Client: The target is a peptidoglycan binding-like domain-containing protein from Streptomyces, possibly a single domain of it: MDRLPSHEPPPSPTPILRFGDSGPEVESLQRLLVRKGLYKGKIHGRFDRGVRQALSKFQLALRIENDEWGTYGPATRRALEE

The starting design is a 94-residue minibinder: SRRIERLAEEAIRKVRSVDPKDREKAYEIVKDLKDELTLDELIEFQDALEDKIDELEGNPKYRYLVAQIRALAKVHREVIREKLMEILAEARRQ

The predicted pose of the binder on its target:
């Protein structure tokens, strides 16, 4: 008899955050970027040019090429959150 | 800045040209920028190229132009990285 597994579906793709997006996910990203010293703008929950520039510099410094420029995609998220 | 936006528009205009010599000039513009612009300005130039790609990408009429701008943007991204490495190397010496 198999162990009684919690049957978890495969993980859904994490949404990509990009310029023009807004909401609590963007606010969380702004807080994280402020905590890491990468973003100096306001934490208003809007993905503005400052957020894009912070992510672009981060992607460039770490040579993250698998995500779209200046977006919070899976590779950028993994590098920033871990 | 309007200066950086105008530089990006000029580079795009040249890469769009039917004349291969004009297209080569777009790459010369990009490669020369490392010594003319700050790191922040270079990133702003890249943002302008990416904004144009996003504007045009959904229109099949512009698929060749989009591919040309992407190629230019890829070269410019390496120019930015070279600038960053120079800045970091100088900071480590001081």
């Amino acid at each position: 008899m198999d162990r009684l597994p919690s049957h978890e579906p495969p993980p859904s793709p994490t949404p990509i955050l990009r310029f023009g997006d807004s909401g609590p996910e963007v606010e969380s990203l702004q807080r994280l970027l402020v905590r890491k010293g990468l973003y100096k703008g306001k934490i208003h929950g809007r993905f503005d040019r400052g957020v894009r520039q912070a992510l672009s510099k981060f992607q460039l410094a770490l040579r993250i090429e698998n995500d779209e420029w200046g977006t919070y995609g899976p590779a950028t998220r993994r590098a920033l959150e871990e | 800045s309007r200066r950086i936006e105008r530089l990006a528009e000029e580079a795009i205009r040249k890469v769009r040209s039917v004349d291969p010599k004009d297209r080569e000039k777009a790459y010369e513009i990009v490669k020369d920028l490392k010594d003319e612009l700050t790191l922040d300005e270079l990133i702003e130039f890249q943002d302008a190229l990416e904004d144009k790609i996003d504007e045009l990408e959904g229109n099949p009429k512009y698929r060749y132009l989009v591919a040309q701008i992407r190629a230019l943007a890829k070269v410019h991204r390496e120019v930015i990285r070279e600038k960053l490495m120079e800045i970091l190397a100088e900071a480590r010496r001081q």

Where do they meet?

Consultant: Binder helices 3 and 4 lie against a helical stretch of the target and the loop that follows. On helix 3, Asp40 pairs with target Lys57, Asp47 and Asp51 pair with target Arg52, and Gln46 and Glu50 rest on target Trp69. Helix 4 covers target Leu60 and Ala61 and reaches the loop at Arg63 and Ile64. None of these binders has been made or assayed, so all structures and outcomes are predictions.

Client: What does R81Y do to the binder?

Consultant: It scores level with the start, which remains the current lead. Arg81 hydrogen-bonds to the backbone of target Leu60 but sits near the like-charged target Arg63. Tyrosine gives up both the bond and the repulsion, and lies against target Leu60 and Glu65. Several neighboring contacts shift too, so gains and losses may cancel.

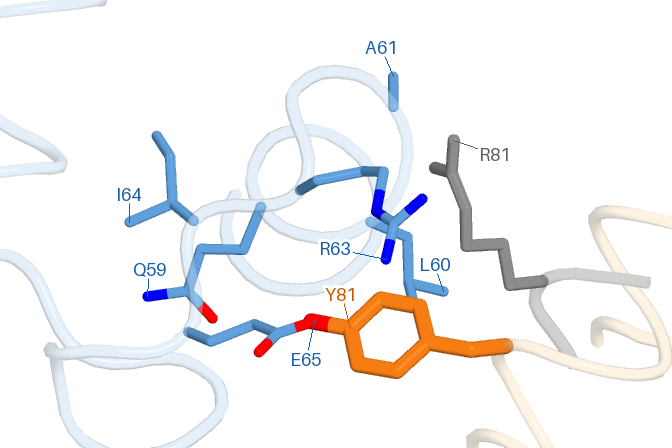
R81Y near target Leu60, Arg63 and Glu65, with the old side chain gray, the new one orange and target residues blue. Here and below, any dashes link polar atoms that lie close in one sampled model; the description keeps to bonds found in a majority of the models.

Client: And I43Y?

Consultant: The calculation disfavors it. Binder Ile43 fits against target Gln53 and Lys57, whereas the tyrosine variant cannot be placed reliably. The ring may be too bulky for that spot.

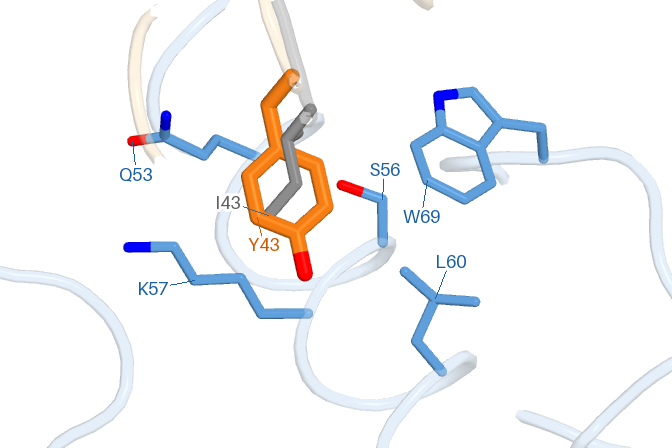
I43Y beside target Gln53, Lys57 and Leu60.

Client: How does E50L fare?

Consultant: It scores below the start. Binder Glu50 leans on target Trp69, and although leucine might seem a natural partner for an aromatic ring, no dependable pose emerges. Hydrophobicity alone is apparently not what this position needs.

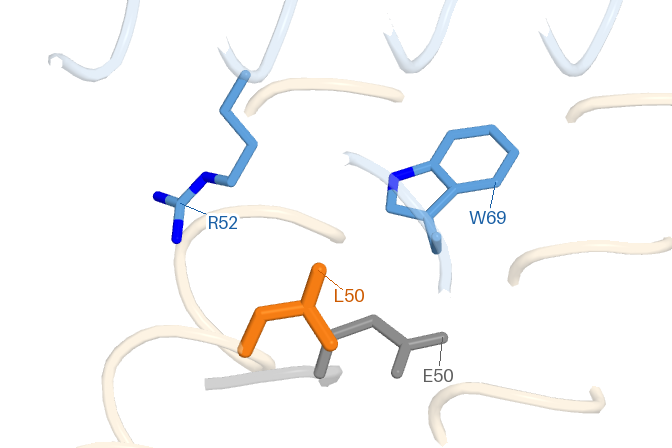
E50L with target Arg52 and Trp69.

Client: What about R77L/R81G/L84M?

Consultant: That combination is predicted to destabilize the complex, and its placement is uncertain. It removes the arginines that hydrogen-bond to the target backbone at Ile64 and Leu60, along with the leucine touching target Ala61. Glycine may also loosen helix 4, but the effects cannot be separated.

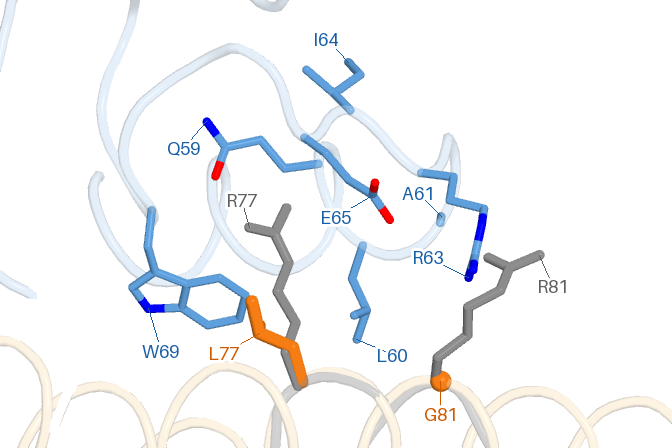
R77L and R81G laid onto the earlier design's pose, near target Leu60, Ile64 and Trp69.

Client: And Q46M/I80V/R81E?

Consultant: The modelled interaction gets weaker. In the start, binder Gln46 touches target Trp69, while Ile80 and Arg81 share target Leu60. Glutamate could in principle attract target Arg63, but the variant has no trustworthy pose to show that or to reveal which substitution hurts.

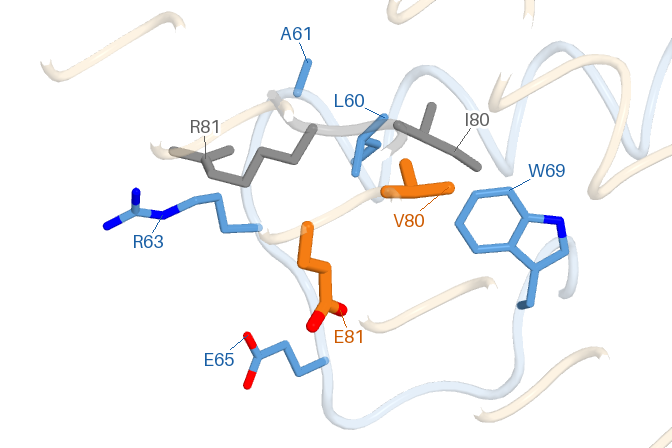
R81E and I80V near target Leu60, Arg63 and Trp69.

Client: What happens with D54R/E57R/R81Y?

Consultant: It scores above the start and becomes the current lead, with all three substitutions carried forward. Binder Asp54 sits near the like-charged target Glu68; Arg54 forms a salt bridge with it instead, despite approaching target Arg52. Binder position 57 goes from no stable contact to grazing the same glutamate, and Tyr81 rests on target Leu60 and Arg63. Since R81Y alone is neutral, the charge reversals plausibly contribute, though neither is isolated.

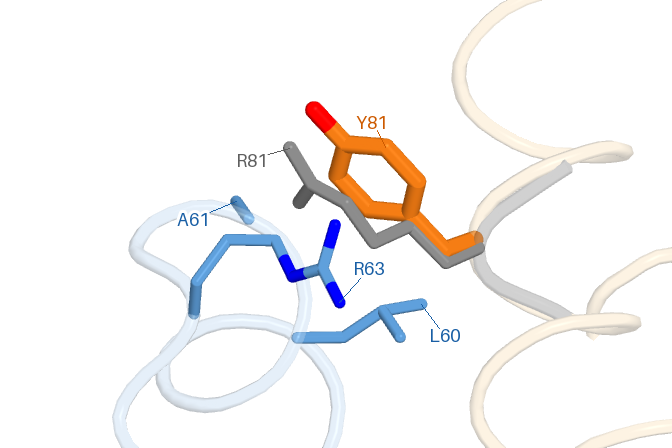
R81Y with target Leu60, Ala61 and Arg63.

Client: From there, what does D40H/D47I/E50Y do?

Consultant: It is strongly disfavored by the calculation, with no clear docking arrangement. The replaced acids supply salt bridges to target Lys57 and Arg52, plus a hydrogen bond and packing at target Trp69. Removing them together probably strips helix 3 of much of its grip.

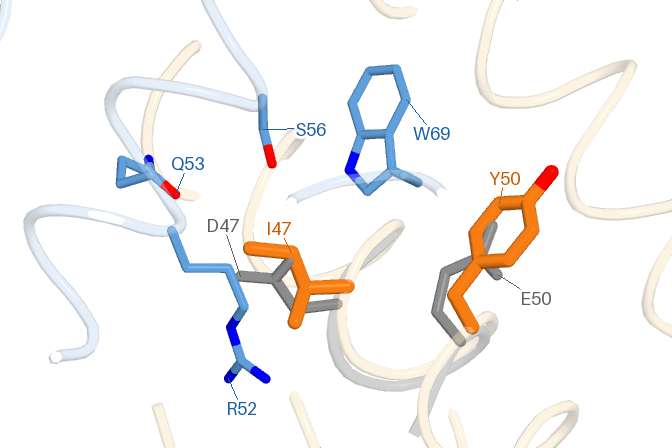
D47I and E50Y near target Arg52, Ser56 and Trp69.

Client: And Q46I?

Consultant: It scores below the current lead. Isoleucine still touches target Trp69, and binder Asp47 gains a hydrogen bond to target Ser56. However, binder Arg77 loses its bond to the target Ile64 backbone, and Leu84 comes off target Leu60. The branched side chain may alter how the helices sit.

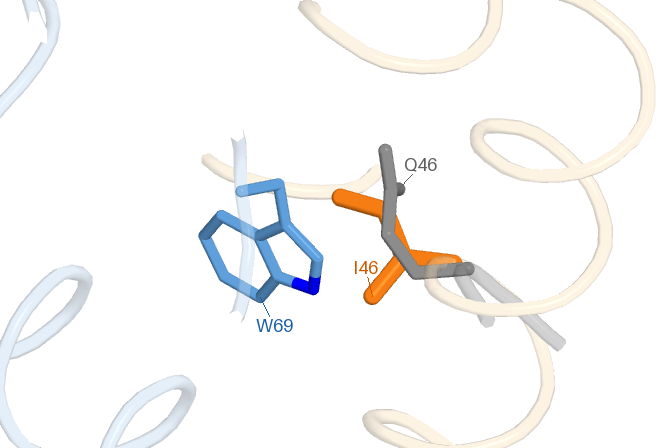
Q46I beside target Trp69.

Client: How about Q46F/R57Y/Y81D?

Consultant: The modelled interaction gets much weaker. The substitutions replace binder Gln46 on target Trp69, Arg57 near target Glu68, and Tyr81 on target Leu60 and Arg63. Crowding by phenylalanine or the loss of tyrosine packing could matter, but without a reliable structure these are guesses.

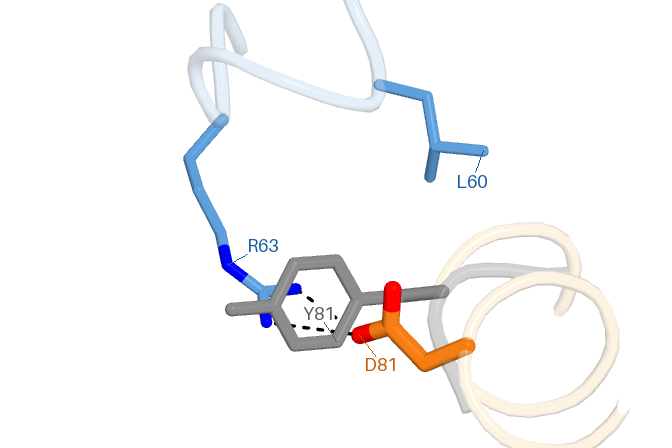
Y81D with target Leu60 and Arg63.

Client: What does R77V give?

Consultant: It is predicted to destabilize the complex. Binder Arg77 both hydrogen-bonds to the target Ile64 backbone and lies along target Trp69. Valine cannot make that bond and hardly reaches the ring, and binder Glu78 also loses its salt bridge to target Arg63. Length and a polar tip both seem useful here.

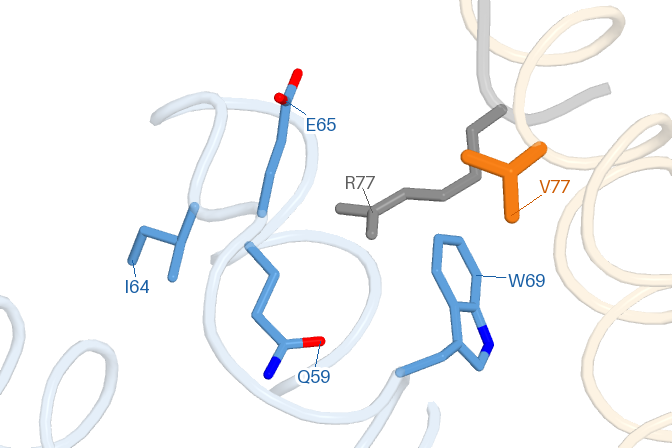
R77V near target Ile64, Glu65 and Trp69.

Client: And D40P?

Consultant: This one falls below the current lead. The salt bridge from binder Asp40 to target Lys57 disappears, and proline makes no lasting contact in return. The missing charge pair is the simplest explanation, though proline also constrains the backbone.

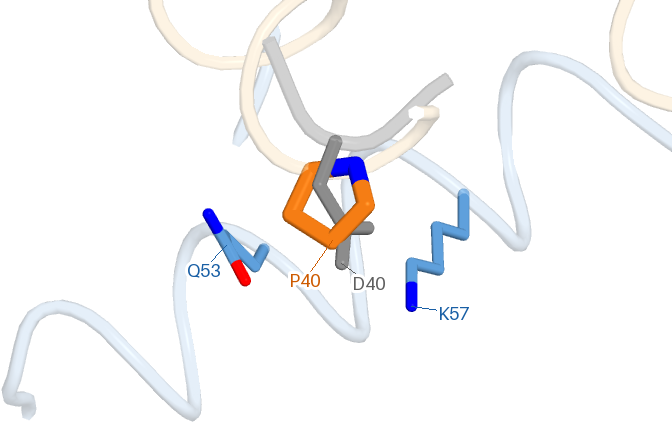
D40P with target Gln53 and Lys57.

Client: What about Q46L?

Consultant: The calculation disfavors it. Leucine keeps the contact with target Trp69, and binder Asp40 gains a backbone hydrogen bond to target Gln53. But as with Q46I, binder Arg77 lets go of the target Ile64 backbone, suggesting that glutamine helps maintain that geometry.

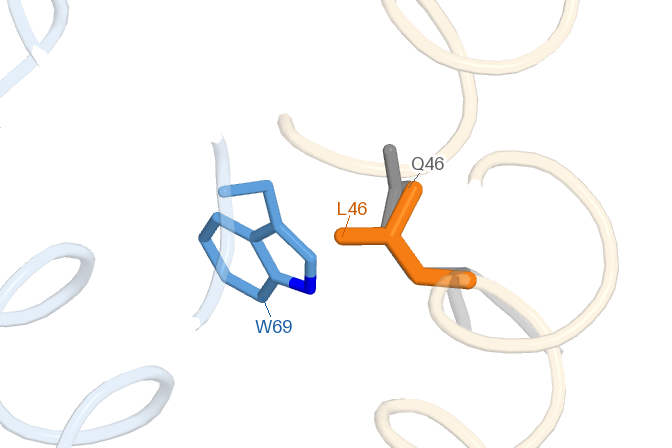
Q46L beside target Trp69.

Client: How does I80A fare?

Consultant: The modelled interaction gets much stronger, and this variant becomes the current lead. Alanine touches target Leu60 just as isoleucine does, while binder Leu84 loses its contact with that residue. These contacts do not explain the gain. Perhaps the smaller side chain relieves crowding, or alanine's preference for helices steadies helix 4.

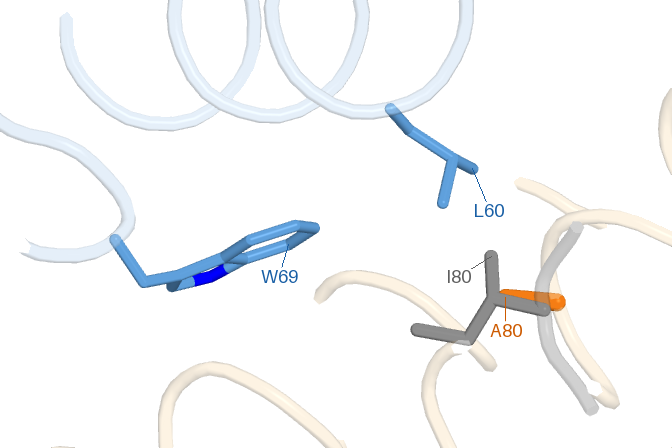
I80A near target Leu60 and Trp69.

Client: On that background, what about L39R/Q46G/E78N?

Consultant: It scores far below the current lead. Binder Leu39 only brushes target Leu60, whereas Arg39 brings positive charge near target Lys57. Gly46 retains little contact with target Trp69, and Asn78 trades a salt bridge with target Arg63 for a hydrogen bond. Binder Arg77 and Tyr81 also slip off target Glu65 and Leu60, respectively, so several penalties may add up.

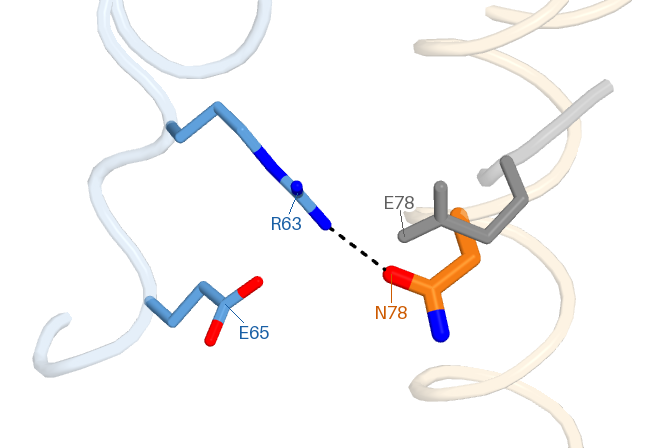
E78N with target Arg63 and Glu65.

Client: And I43H/D51Y/R77Y?

Consultant: That set is predicted to destabilize the complex greatly, leaving no convincing pose. In the current lead, Ile43 rests on target Lys57, Asp51 pairs with target Arg52, and Arg77 engages target Ile64, Glu65 and Trp69. Rings may suit these jobs poorly, but no single substitution can be blamed.

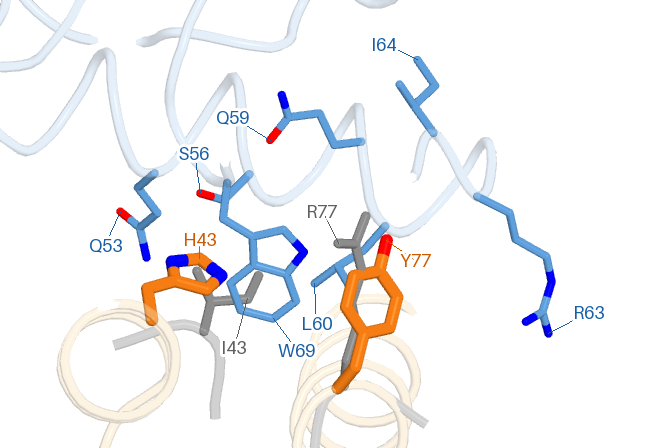
R77Y and I43H near target Gln53, Leu60, Ile64 and Trp69.

Client: What happens with D40P/I43K/Y81L?

Consultant: It is heavily disfavored by the calculation, and its position on the target is unresolved. D40P, already unfavorable alone, removes the acid paired with target Lys57. Binder Lys43 could put a like charge where isoleucine touches that lysine, and Leu81 replaces the ring lying on target Leu60 and Arg63.

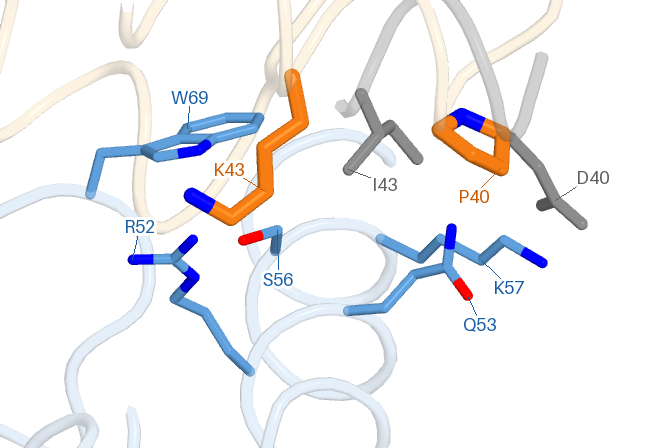
I43K and D40P laid onto the earlier design's pose, near target Gln53 and Lys57.

Client: And L39I?

Consultant: The modelled interaction is essentially unchanged, so the current lead keeps Leu39. Isoleucine exchanges a glancing contact with target Leu60 for packing against target Lys57, and binder Leu84 regains target Leu60. Added contacts need not improve a prediction.

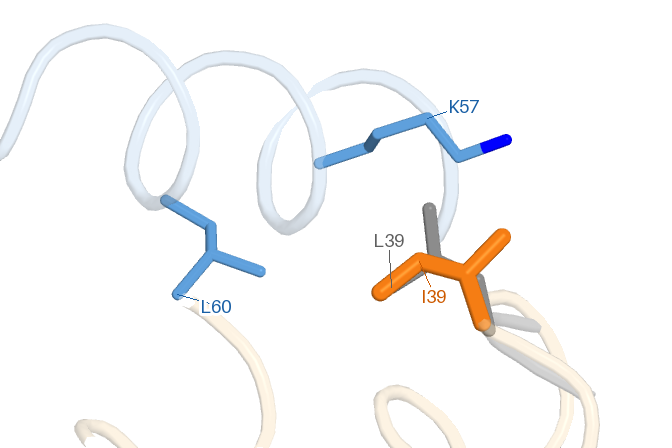
L39I with target Lys57 and Leu60.

Client: What does D40E/Q46A/R54E do?

Consultant: It scores far below the current lead. Binder Glu40 keeps the salt bridge to target Lys57 but loses aspartate's contacts with target Gln53, and Ala46 still touches target Trp69. Glu54 has no steady partner, whereas Arg54 pairs with target Glu68, and binder Arg77 leaves target Glu65. New contacts from binder Ile43 to target Leu60 and binder Asp51 to target Arg49 evidently do not compensate. The lost charge pair is one plausible cause among several.

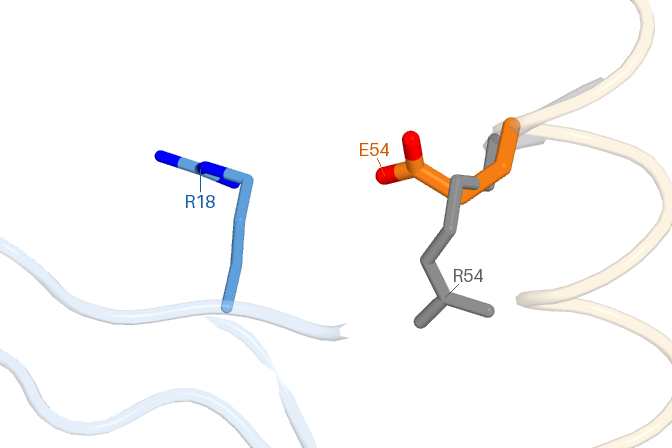
R54E near target Arg18, with the old binder laid onto the new pose.

Client: Which design comes out best overall?

Consultant: The one carrying D54R/E57R/I80A/R81Y, which scores far above the start and has a confidently predicted interface: SRRIERLAEEAIRKVRSVDPKDREKAYEIVKDLKDELTLDELIEFQDALEDKIRELRGNPKYRYLVAQIRALAKVHREVAYEKLMEILAEARRQ

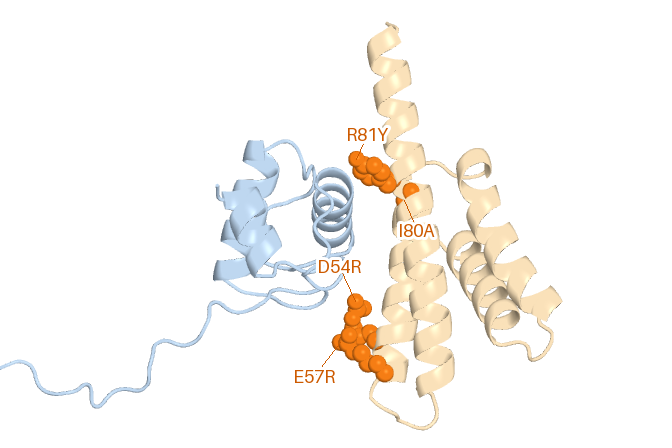
The whole final complex, with the target pale blue, the binder pale orange and side chains that differ from the start as orange spheres.

Client: So what does this target want from a binder?

Consultant: On helix 3, the predictions favor charges matched to their local partners. Binder Asp40 faces target Lys57, and Asp47 and Asp51 face target Arg52, with Asp47 also hydrogen-bonding to target Ser56 and Trp69. Farther along, binder Arg54 and Arg57 both pair with target Glu68 in the final model, although their benefit is seen only in combination with Tyr81.

Around target Trp69, the preference is for long polar side chains: binder Gln46, Glu50 and Arg77, the last also reaching the target Ile64 backbone. Each aliphatic replacement made singly at these positions scores lower.

Over target Leu60, the calculation favors a small alanine at binder position 80, the clearest gain from a single substitution. Beside it, binder Tyr81 covers target Leu60 and Arg63, Glu78 pairs with that arginine, and Leu84 touches target Ala61. Binder Ile43 supplies compact packing against target Lys57, while position 39 accepts leucine or isoleucine.

The predictions argue against tyrosine at binder position 43, proline at 40, shortening Arg77, and trading the polar residues around target Trp69 for greasy ones. Less certainly, because the evidence comes from combined substitutions, they also disfavor removing the acids that face target Arg52 or placing positive charge near target Lys57.